# An antibody Fv against a Rhodobacterales DUF4145 protein

The Fv covered a surface of the Rhodobacterales DUF4145 domain-containing protein made up of helical segments near the start of the chain, the end of the C-terminal helix and a loop carrying basic side chains. All structures and binding outcomes here were computed, and none was measured.

Target sequence: MMRRLAEVLIIDAYTFRSADDLIRDGDGNLKMMNGLLNEIKSGRTFKLSRNAPKFLEDLKLLGDTAAHSRNYITKKRDIDEFSLKFRMLIEELINLS

Starting Fv: VH: EVQLQESGPSLVKPSQTLSLTCSVTGDSISRKPWSWIRKFPGNKLEYMGYINKYGRTNYHPSLKSRISITRDTSKNQYYLQLNSVTTEDTATYYCASGAGSVWGAGTTVTVSS VL: DIVLTQSPATLSVTPGDSVSLSCRASQSVGSSLHWYQQKSHESPRLLIKYASRLLSGIPSRFSGSGSGTDFTLSINSVETEDFGMYFCQQGYDEPFTFGGGTKLEIK

Here is the predicted structure of the unmutated complex.
Amino acid sequence: MMRRLAEVLIIDAYTFRSADDLIRDGDGNLKMMNGLLNEIKSGRTFKLSRNAPKFLEDLKLLGDTAAHSRNYITKKRDIDEFSLKFRMLIEELINLS
Amino acid sequence: EVQLQESGPSLVKPSQTLSLTCSVTGDSISRKPWSWIRKFPGNKLEYMGYINKYGRTNYHPSLKSRISITRDTSKNQYYLQLNSVTTEDTATYYCASGAGSVWGAGTTVTVSS
Amino acid sequence: DIVLTQSPATLSVTPGDSVSLSCRASQSVGSSLHWYQQKSHESPRLLIKYASRLLSGIPSRFSGSGSGTDFTLSINSVETEDFGMYFCQQGYDEPFTFGGGTKLEIK
Repeated sequence: MMRRLAEVLIIDAYTFRSADDLIRDGDGNLKMMNGLLNEIKSGRTFKLSRNAPKFLEDLKLLGDTAAHSRNYITKKRDIDEFSLKFRMLIEELINLS
Repeated sequence: EVQLQESGPSLVKPSQTLSLTCSVTGDSISRKPWSWIRKFPGNKLEYMGYINKYGRTNYHPSLKSRISITRDTSKNQYYLQLNSVTTEDTATYYCASGAGSVWGAGTTVTVSS
Repeated sequence: DIVLTQSPATLSVTPGDSVSLSCRASQSVGSSLHWYQQKSHESPRLLIKYASRLLSGIPSRFSGSGSGTDFTLSINSVETEDFGMYFCQQGYDEPFTFGGGTKLEIK
């Protein structure tokens, strides 16, 4: 859910800039999260805050490990920090389109 | 094929509000963002702002106090309103899809007494 | 605001010449630099997006290069329909800004 919202906002930011071909494969399908992450980390398309690429990695890692580990986030403090960082990321991404 | 067409007055008096309409065919305005860009005498281009597919707006900081971009999805139109105009707002006004991929024909607006 | 400086302001050439137009940014724009053509009495047309990506339907004599702060639009063997204004535009950081333009005119 959090990861899908970030993906939609990234797609919107690229589409606004007529750069959606950078987030699609040769068949016209949207890249999966690994591909999206690699593209946005390149820094070639738009300015991001220093922490956005790092938190996007955290979102990817959470998605990749959720099928194999139920204890990835174990403390309320960890959940509160994650929620704050997520809100900050979403706010940044919304303002890109 | 997406087509955009600007309409509105060609002459506006100083201190009045400039109001322009962009009519869009070939795509729904609710599906992507739409921009206003102007070209001053002397070929200087200025990106004025946009309205995104969720109805949120982003404006050039120098215009933020007097610009408004709105839309009517039922008419497939979006609008520019620029308050308190001066002769320095004399320009050709363009609507455009996204950040500038397809442009309308442009409409020249003169601000004069 | 990111300032884009285009040079030269005017470029007078004979059809068949090859030319290069410069766009320099006041700070890095990554590859988020786009080129538009505007002929007399027409609206701007997007030629090249993201420094080097040629739009469908644009002749292959047009090409773009650069990243960061220094960008070039090249036209190999200028044709008579190429005369007009050329603008660069950055989409990296808001507000989006345009260069002052280069006028390509017949000698």

Residues are numbered sequentially along each chain, without an antibody numbering scheme, and binder residues are marked VH or VL. At the start, VH lay over target Asp12, Phe16, Ile94 and Ser97. VL covered the target from Arg17 to Leu22 and along the loop from Arg44 to Lys47. Each mutant was made from, and compared with, the best design so far, called the working design.

## CDR-H3 and the surface around target Phe16

The VH Ser101Asn mutant was predicted to be inconsequential for binding. Both side chains only grazed target Ser18, so exchanging one small polar group for another had little to act on. The starting Fv remained the working design.

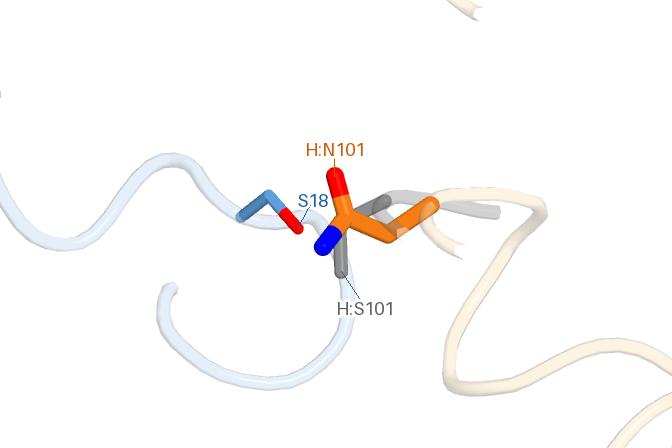
VH Ser101Asn beside target Ser18, with the old side chain in gray, the new one in orange and the target in blue. The close-ups each come from a single predicted structure, whose polar contacts are dashed; the text follows the consensus of the predictions, so the two can differ.

With VH Gly98Arg, the complex was expected to be more stable. Glycine had scarcely reached target Phe16, whereas arginine hydrogen-bonded to the backbones of target Phe16 and Ser97, despite lying near the like charge of target Arg17. Nearby contacts shifted: VH Lys32 and Lys53 settled against target Phe16 and VH Asn52 bonded to the target Ile94 backbone, while VH Tyr50 lost its packing and VH Ala99 its backbone bond. Filling the space left by glycine probably helped. This mutant became the working design.

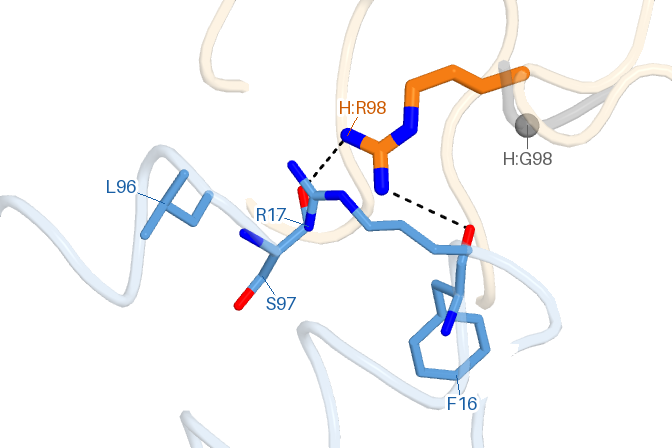
VH Gly98Arg with target Phe16, Arg17, Leu96 and Ser97, the old binder laid onto the new pose.

## CDR-L3, CDR-H2 and the flanks of the site

VL Tyr92Glu was modelled as a strongly affinity-reducing replacement. The CDR-L3 tyrosine had rested against target Thr45, Phe46 and Lys47, its backbone hydrogen-bonded to that of the lysine. The mutant could not be placed reliably on the target and was dropped. Glutamate might seem suited to a basic loop, but its charge apparently could not substitute for the broad face of a ring.

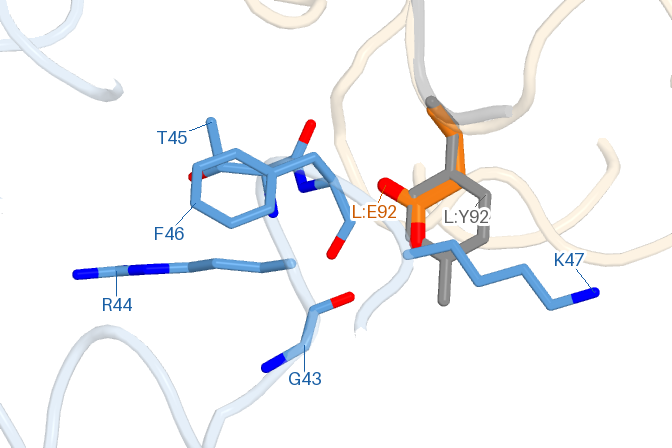
VL Tyr92Glu laid onto the earlier design's pose, beside target Gly43 to Lys47.

For VH Arg56Ser/VL Tyr92Glu, the computed verdict was severely detrimental. VH Arg56, in CDR-H2, had formed a salt bridge with target Glu91, lain against Ile94 and hydrogen-bonded to Asn95. No dependable pose emerged, and the pair was discarded. Since the VL replacement had been very damaging alone, this mutant could not reveal the arginine's worth.

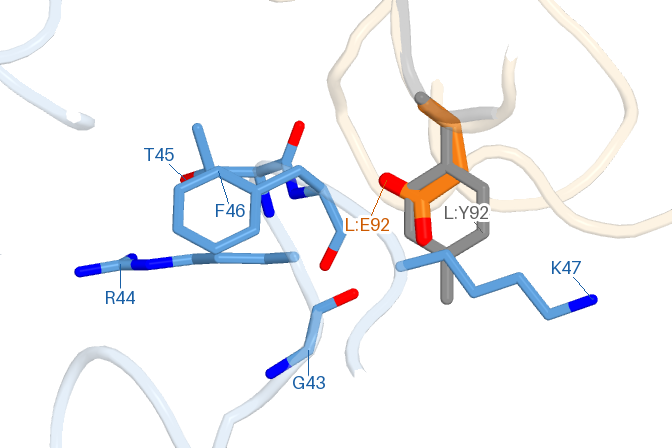
VL Tyr92Glu from the double mutant, laid onto the earlier design's pose beside target Gly43 to Lys47.

Given VL Tyr92Phe, the complex was predicted to be about as stable as before. Phenylalanine preserved the packing on target Thr45, Phe46 and Lys47, along with the backbone bond. Set beside the glutamate result, this suggested that the ring mattered and the hydroxyl was dispensable. The working design kept tyrosine.

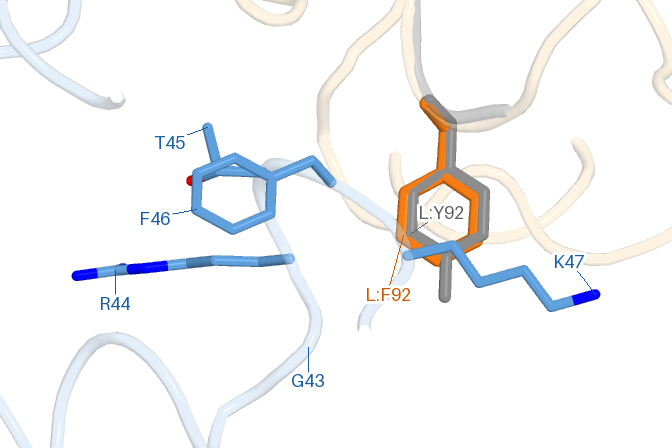
VL Tyr92Phe beside the target loop from Gly43 to Lys47.

VH Asn52Ser/VL Arg53Glu greatly reduced predicted affinity. The asparagine had hydrogen-bonded to the backbones of target Ile94 and Ser97, while the arginine, in CDR-L2, had paired with target Asp21 and leaned on Leu22. The mutant had no trustworthy placement and was not kept. Serine may have been too short to reach, and glutamate may have repelled target Asp21, but the effects could not be separated.

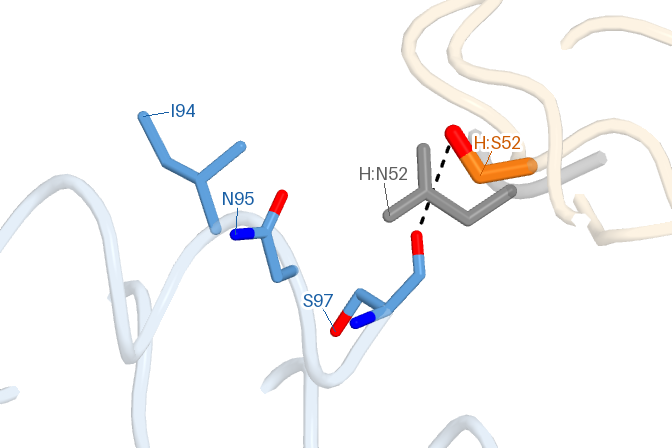
VH Asn52Ser with target Ile94, Asn95 and Ser97.

The prediction for VH Tyr54Thr came out detrimental. This CDR-H2 tyrosine had spanned both ends of the target chain, touching Leu9, Ile94 and Ser97 and hydrogen-bonding to Asp12. Threonine held no steady contact, and VH Asn52 also lost its hold on target Ile94 and Ser97. The tyrosine, which was retained, probably supplied both reach and support for its neighbour.

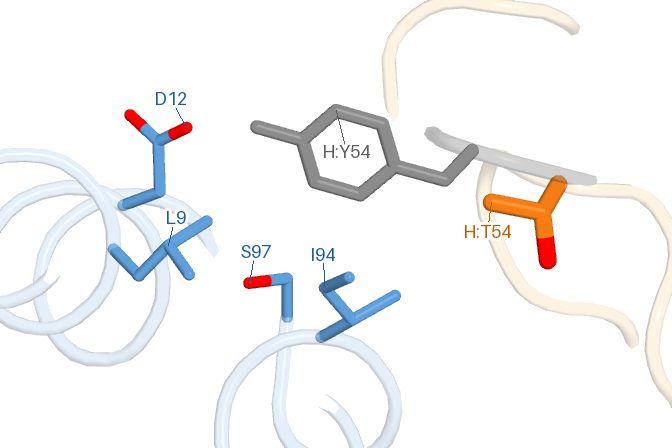
VH Tyr54Thr with target Leu9, Asp12, Ile94 and Ser97.

## CDR-L1 and CDR-H3

With VL Ser31Gln, the modelled complex was about as stable as the working design. This CDR-L1 position bonded to target Arg44 backbone to backbone, which requires no particular side chain. Glutamine kept the bond and added packing against the same residue, to no evident benefit, so serine stayed.

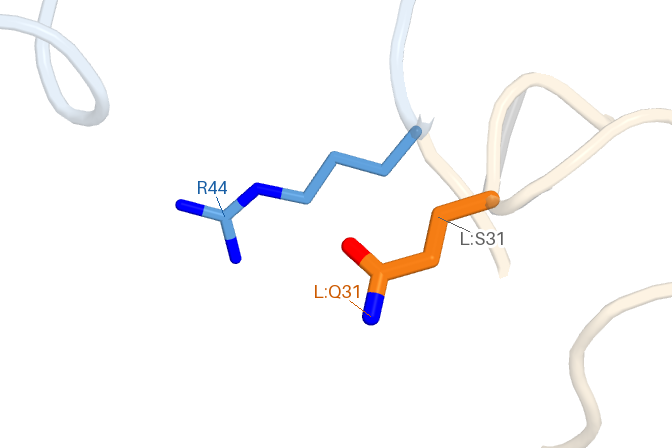
VL Ser31Gln beside target Arg44.

VH Arg98Phe was computed to be affinity-neutral. Phenylalanine gave up the arginine's hydrogen bonds to the target backbone, but it packed against target Phe16 and Arg17 and removed the like charge near the latter. VL Lys49 also gained contact with target Ser18. Large side chains of quite different chemistry thus seemed able to use this space. Arginine was retained.

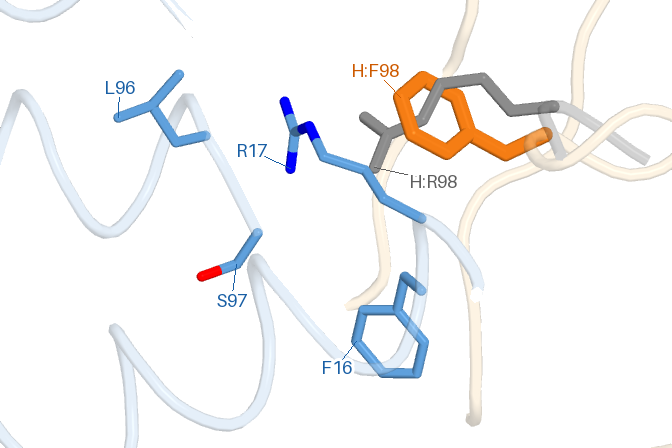
VH Arg98Phe with target Phe16, Arg17, Leu96 and Ser97.

The predicted verdict on VL Ser32Phe was severely detrimental. Serine had sat close against target Thr45 and hydrogen-bonded to its backbone. With phenylalanine, no convincing complex was obtained, and the mutant was set aside. The ring could not make that side-chain bond and was probably too bulky for so close an approach.

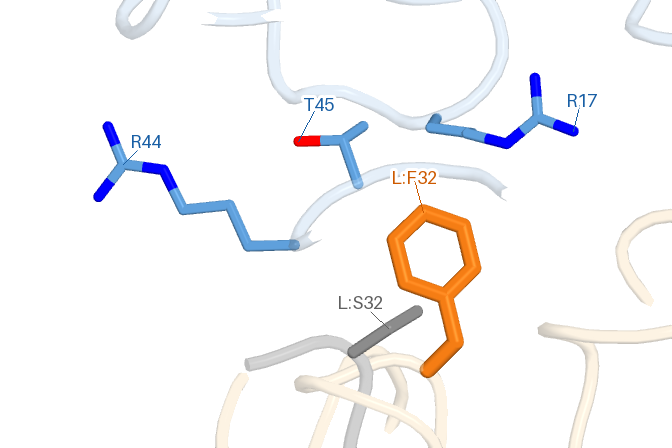
VL Ser32Phe with target Arg17, Arg44 and Thr45.

Once the binder acquired VH Ala99Pro/VL Ser32Asn, the complex was expected to be more stable. Proline packed against target Arg17 and Ser18, which alanine had only brushed, and asparagine preserved the bond to the target Thr45 backbone. The VL Gly91 backbone gained a bond to target Arg17, and VL Arg53 gained packing on target Asp21. VL Tyr92 reached target Gly43 but lost its backbone bond to target Lys47. A closer overall fit may have explained the gain, though neither replacement was tested alone. Both entered the working design, joining VH Gly98Arg.

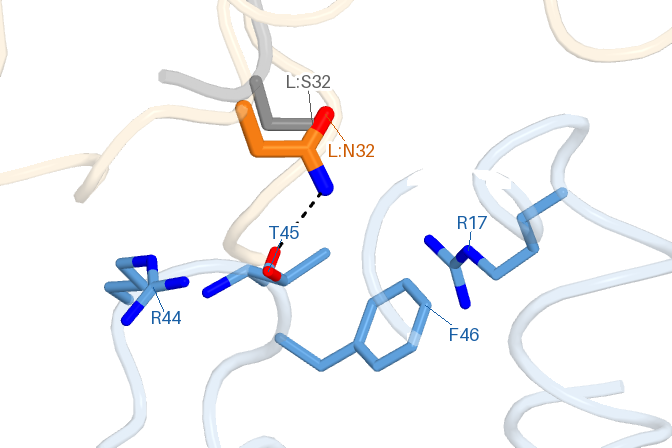
VL Ser32Asn with target Arg17, Arg44, Thr45 and Phe46.

## CDR-H2 and CDR-H1

VH Arg56Ser on its own sharply reduced predicted affinity. The salt bridge to target Glu91, the packing on Ile94 and the hydrogen bond to Asn95 gave way to a glancing contact with Asn95. VL Arg53 also ended up near the like charge of target Arg44. The target's C-terminal helix appeared to call for the length and positive charge of arginine, which stayed.

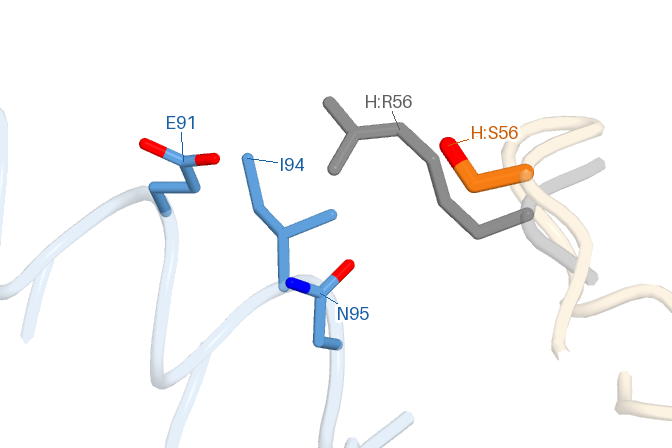
VH Arg56Ser with target Glu91, Ile94 and Asn95.

For VH Ile29Ser, the computed verdict was beneficial. Neither residue at this CDR-H1 position made steady contact with the target. Elsewhere, VH Arg98 lost a bond to the target Leu96 backbone, and VH Pro99 lost its packing on target Arg17. The contacts did not explain the gain. The replacement was carried into the working design.

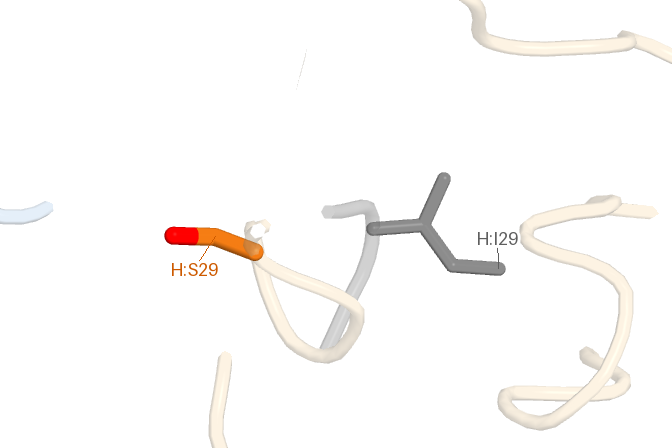
VH Ile29Ser, the old binder laid onto the new pose, with no target residue close enough to be drawn.

## The target's basic loop and C-terminal end

With VL Gly30Arg, the complex was predicted to be less stable. Glycine had only skirted target Arg44, whereas arginine lay against it and hydrogen-bonded to the backbones of target Ser42 and Gly43. VH Lys32 gained packing on target Phe16, but VL Gly91 lost its bond to target Arg17. That loss, or the cost of putting a long cationic side chain beside a basic loop, may have outweighed the added contacts. Glycine was kept.

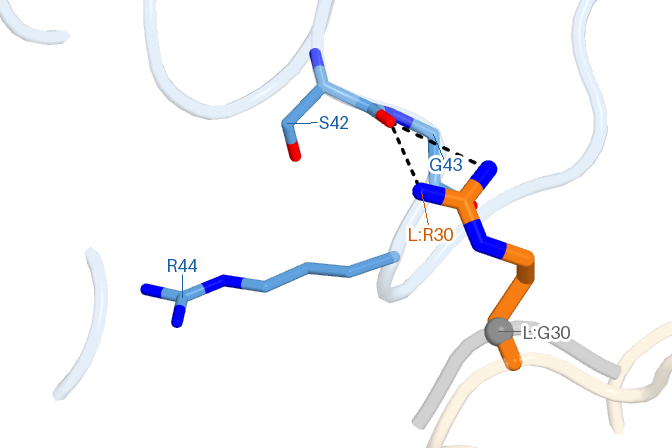
VL Gly30Arg with target Ser42, Gly43 and Arg44.

VL Asp93Glu was modelled as an affinity-neutral replacement. The longer CDR-L3 side chain maintained the salt bridge with target Lys47, though it no longer packed against that residue. Charge seemed to count for more than exact length here, and aspartate remained.

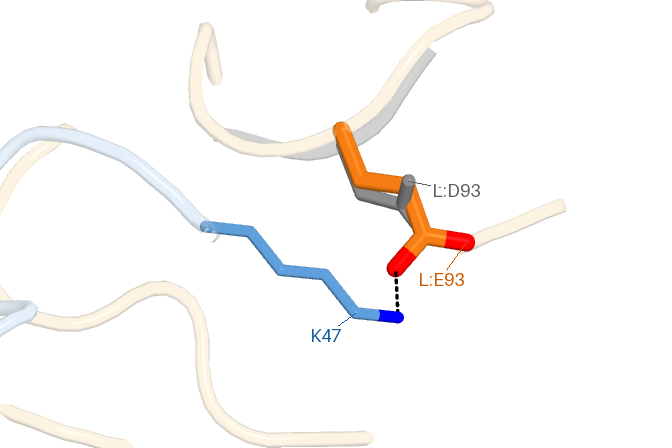
VL Asp93Glu beside target Lys47.

The prediction for VH Asn52Trp/VL Asp93Glu was heavily detrimental. Glutamate again paired with target Lys47, and its neutrality alone pointed to tryptophan as the cause. The indole lay on target Ile94, Asn95 and Ser97, and the bond to the Ser97 backbone survived while that to Ile94 did not. VH Tyr54 meanwhile lost its bond to target Asp12 and its packing on Leu9 and Ser97, suggesting that the bulky ring had displaced a valuable neighbour. Neither replacement was kept.

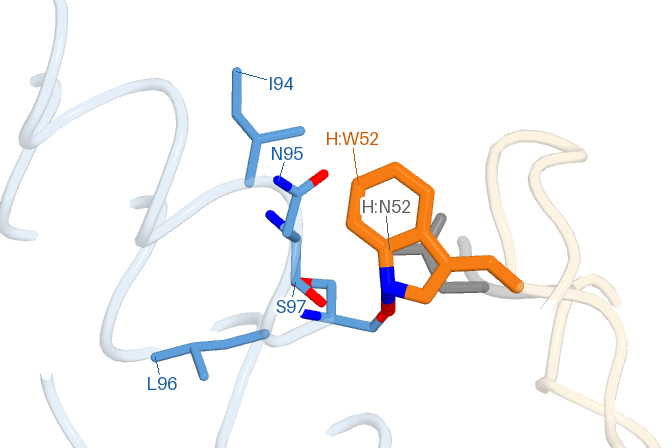
VH Asn52Trp with target Ile94, Asn95, Leu96 and Ser97.

## CDR-H1 and CDR-L1

Given VH Pro33Arg, the complex was expected to be far less stable. Proline had rested on target Phe16. Arginine kept that contact, added packing on target Arg17 and Ser97, and bonded to the backbones of target Ala13, Phe16 and Ser97, while VH Lys53 gained a salt bridge to target Asp12. However, the new charge sat near target Arg17, as that of VH Arg98 already did. Crowded positive charge or the loss of proline's rigidity may have cost more than the contacts returned. Proline stayed.

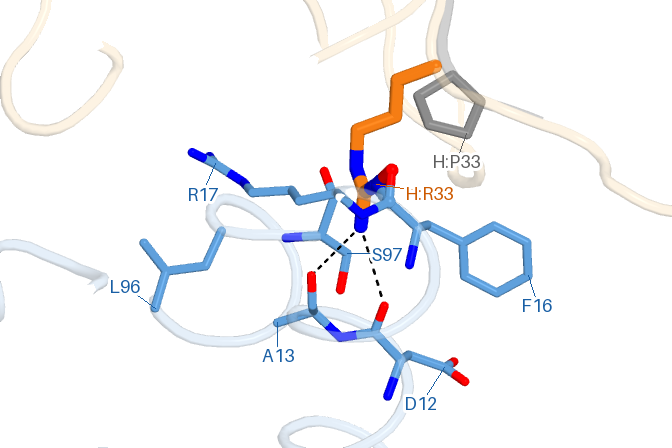
VH Pro33Arg with target Asp12, Ala13, Phe16, Arg17, Leu96 and Ser97.

VL Val29Leu left predicted affinity about unchanged. Valine and leucine both made only marginal contact with target Arg44, so the slightly larger hydrophobic side chain offered the target nothing new. The working design kept valine.

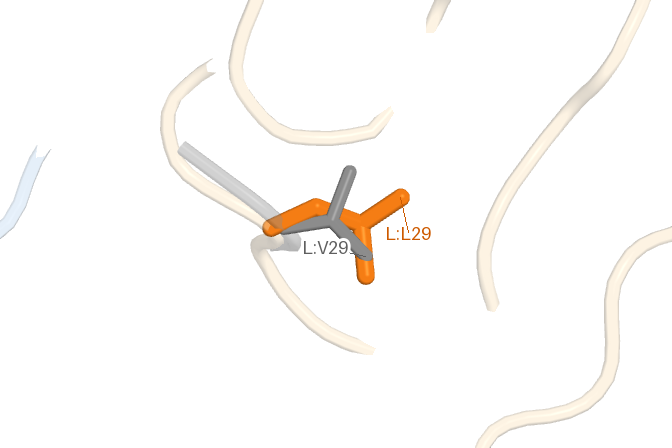
VL Val29Leu, with no target residue close enough to be drawn.

## The whole interface

The best design carried VH Ile29Ser/Gly98Arg/Ala99Pro and VL Ser32Asn. It was predicted to bind far better than the starting Fv, and its interface was modelled with confidence.

Final Fv: VH: EVQLQESGPSLVKPSQTLSLTCSVTGDSSSRKPWSWIRKFPGNKLEYMGYINKYGRTNYHPSLKSRISITRDTSKNQYYLQLNSVTTEDTATYYCASRPGSVWGAGTTVTVSS VL: DIVLTQSPATLSVTPGDSVSLSCRASQSVGSNLHWYQQKSHESPRLLIKYASRLLSGIPSRFSGSGSGTDFTLSINSVETEDFGMYFCQQGYDEPFTFGGGTKLEIK

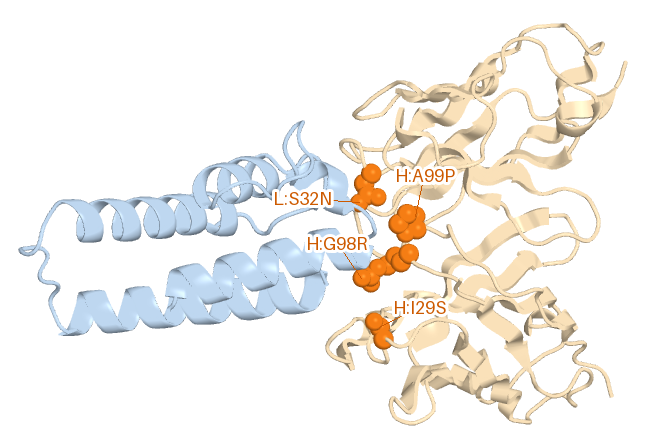
The whole final complex, with the target in pale blue, the binder in pale orange and the side chains that differ from the start as orange spheres.

The predictions favored a binder that held both flanks of the site. On one side, VH Arg56 supplied a long positive side chain for target Glu91, VH Tyr54 reached across to target Leu9 and Asp12, and a compact VH Asn52 bonded to the target's C-terminal backbone. On the other, the basic loop was best met by an aromatic ring at VL 92, either tyrosine or phenylalanine, and a small polar residue at VL 32. Either acidic residue served at VL 93, opposite target Lys47.

Between the flanks, the predictions favored a large side chain at VH 98, arginine or phenylalanine, and proline at VH 33 against target Phe16. Proline at VH 99 and asparagine at VL 32 were supported only as a pair, and serine at VH 29 helped for reasons the contacts did not show.

The changes to avoid, on these predictions, were shortening VH 54 or VH 56, putting a bulky ring at VH 52 or VL 32, trading the VL 92 ring for an acid, and introducing arginine at VH 33 or VL 30, where new hydrogen bonds came with a positive charge close to the target's own arginines.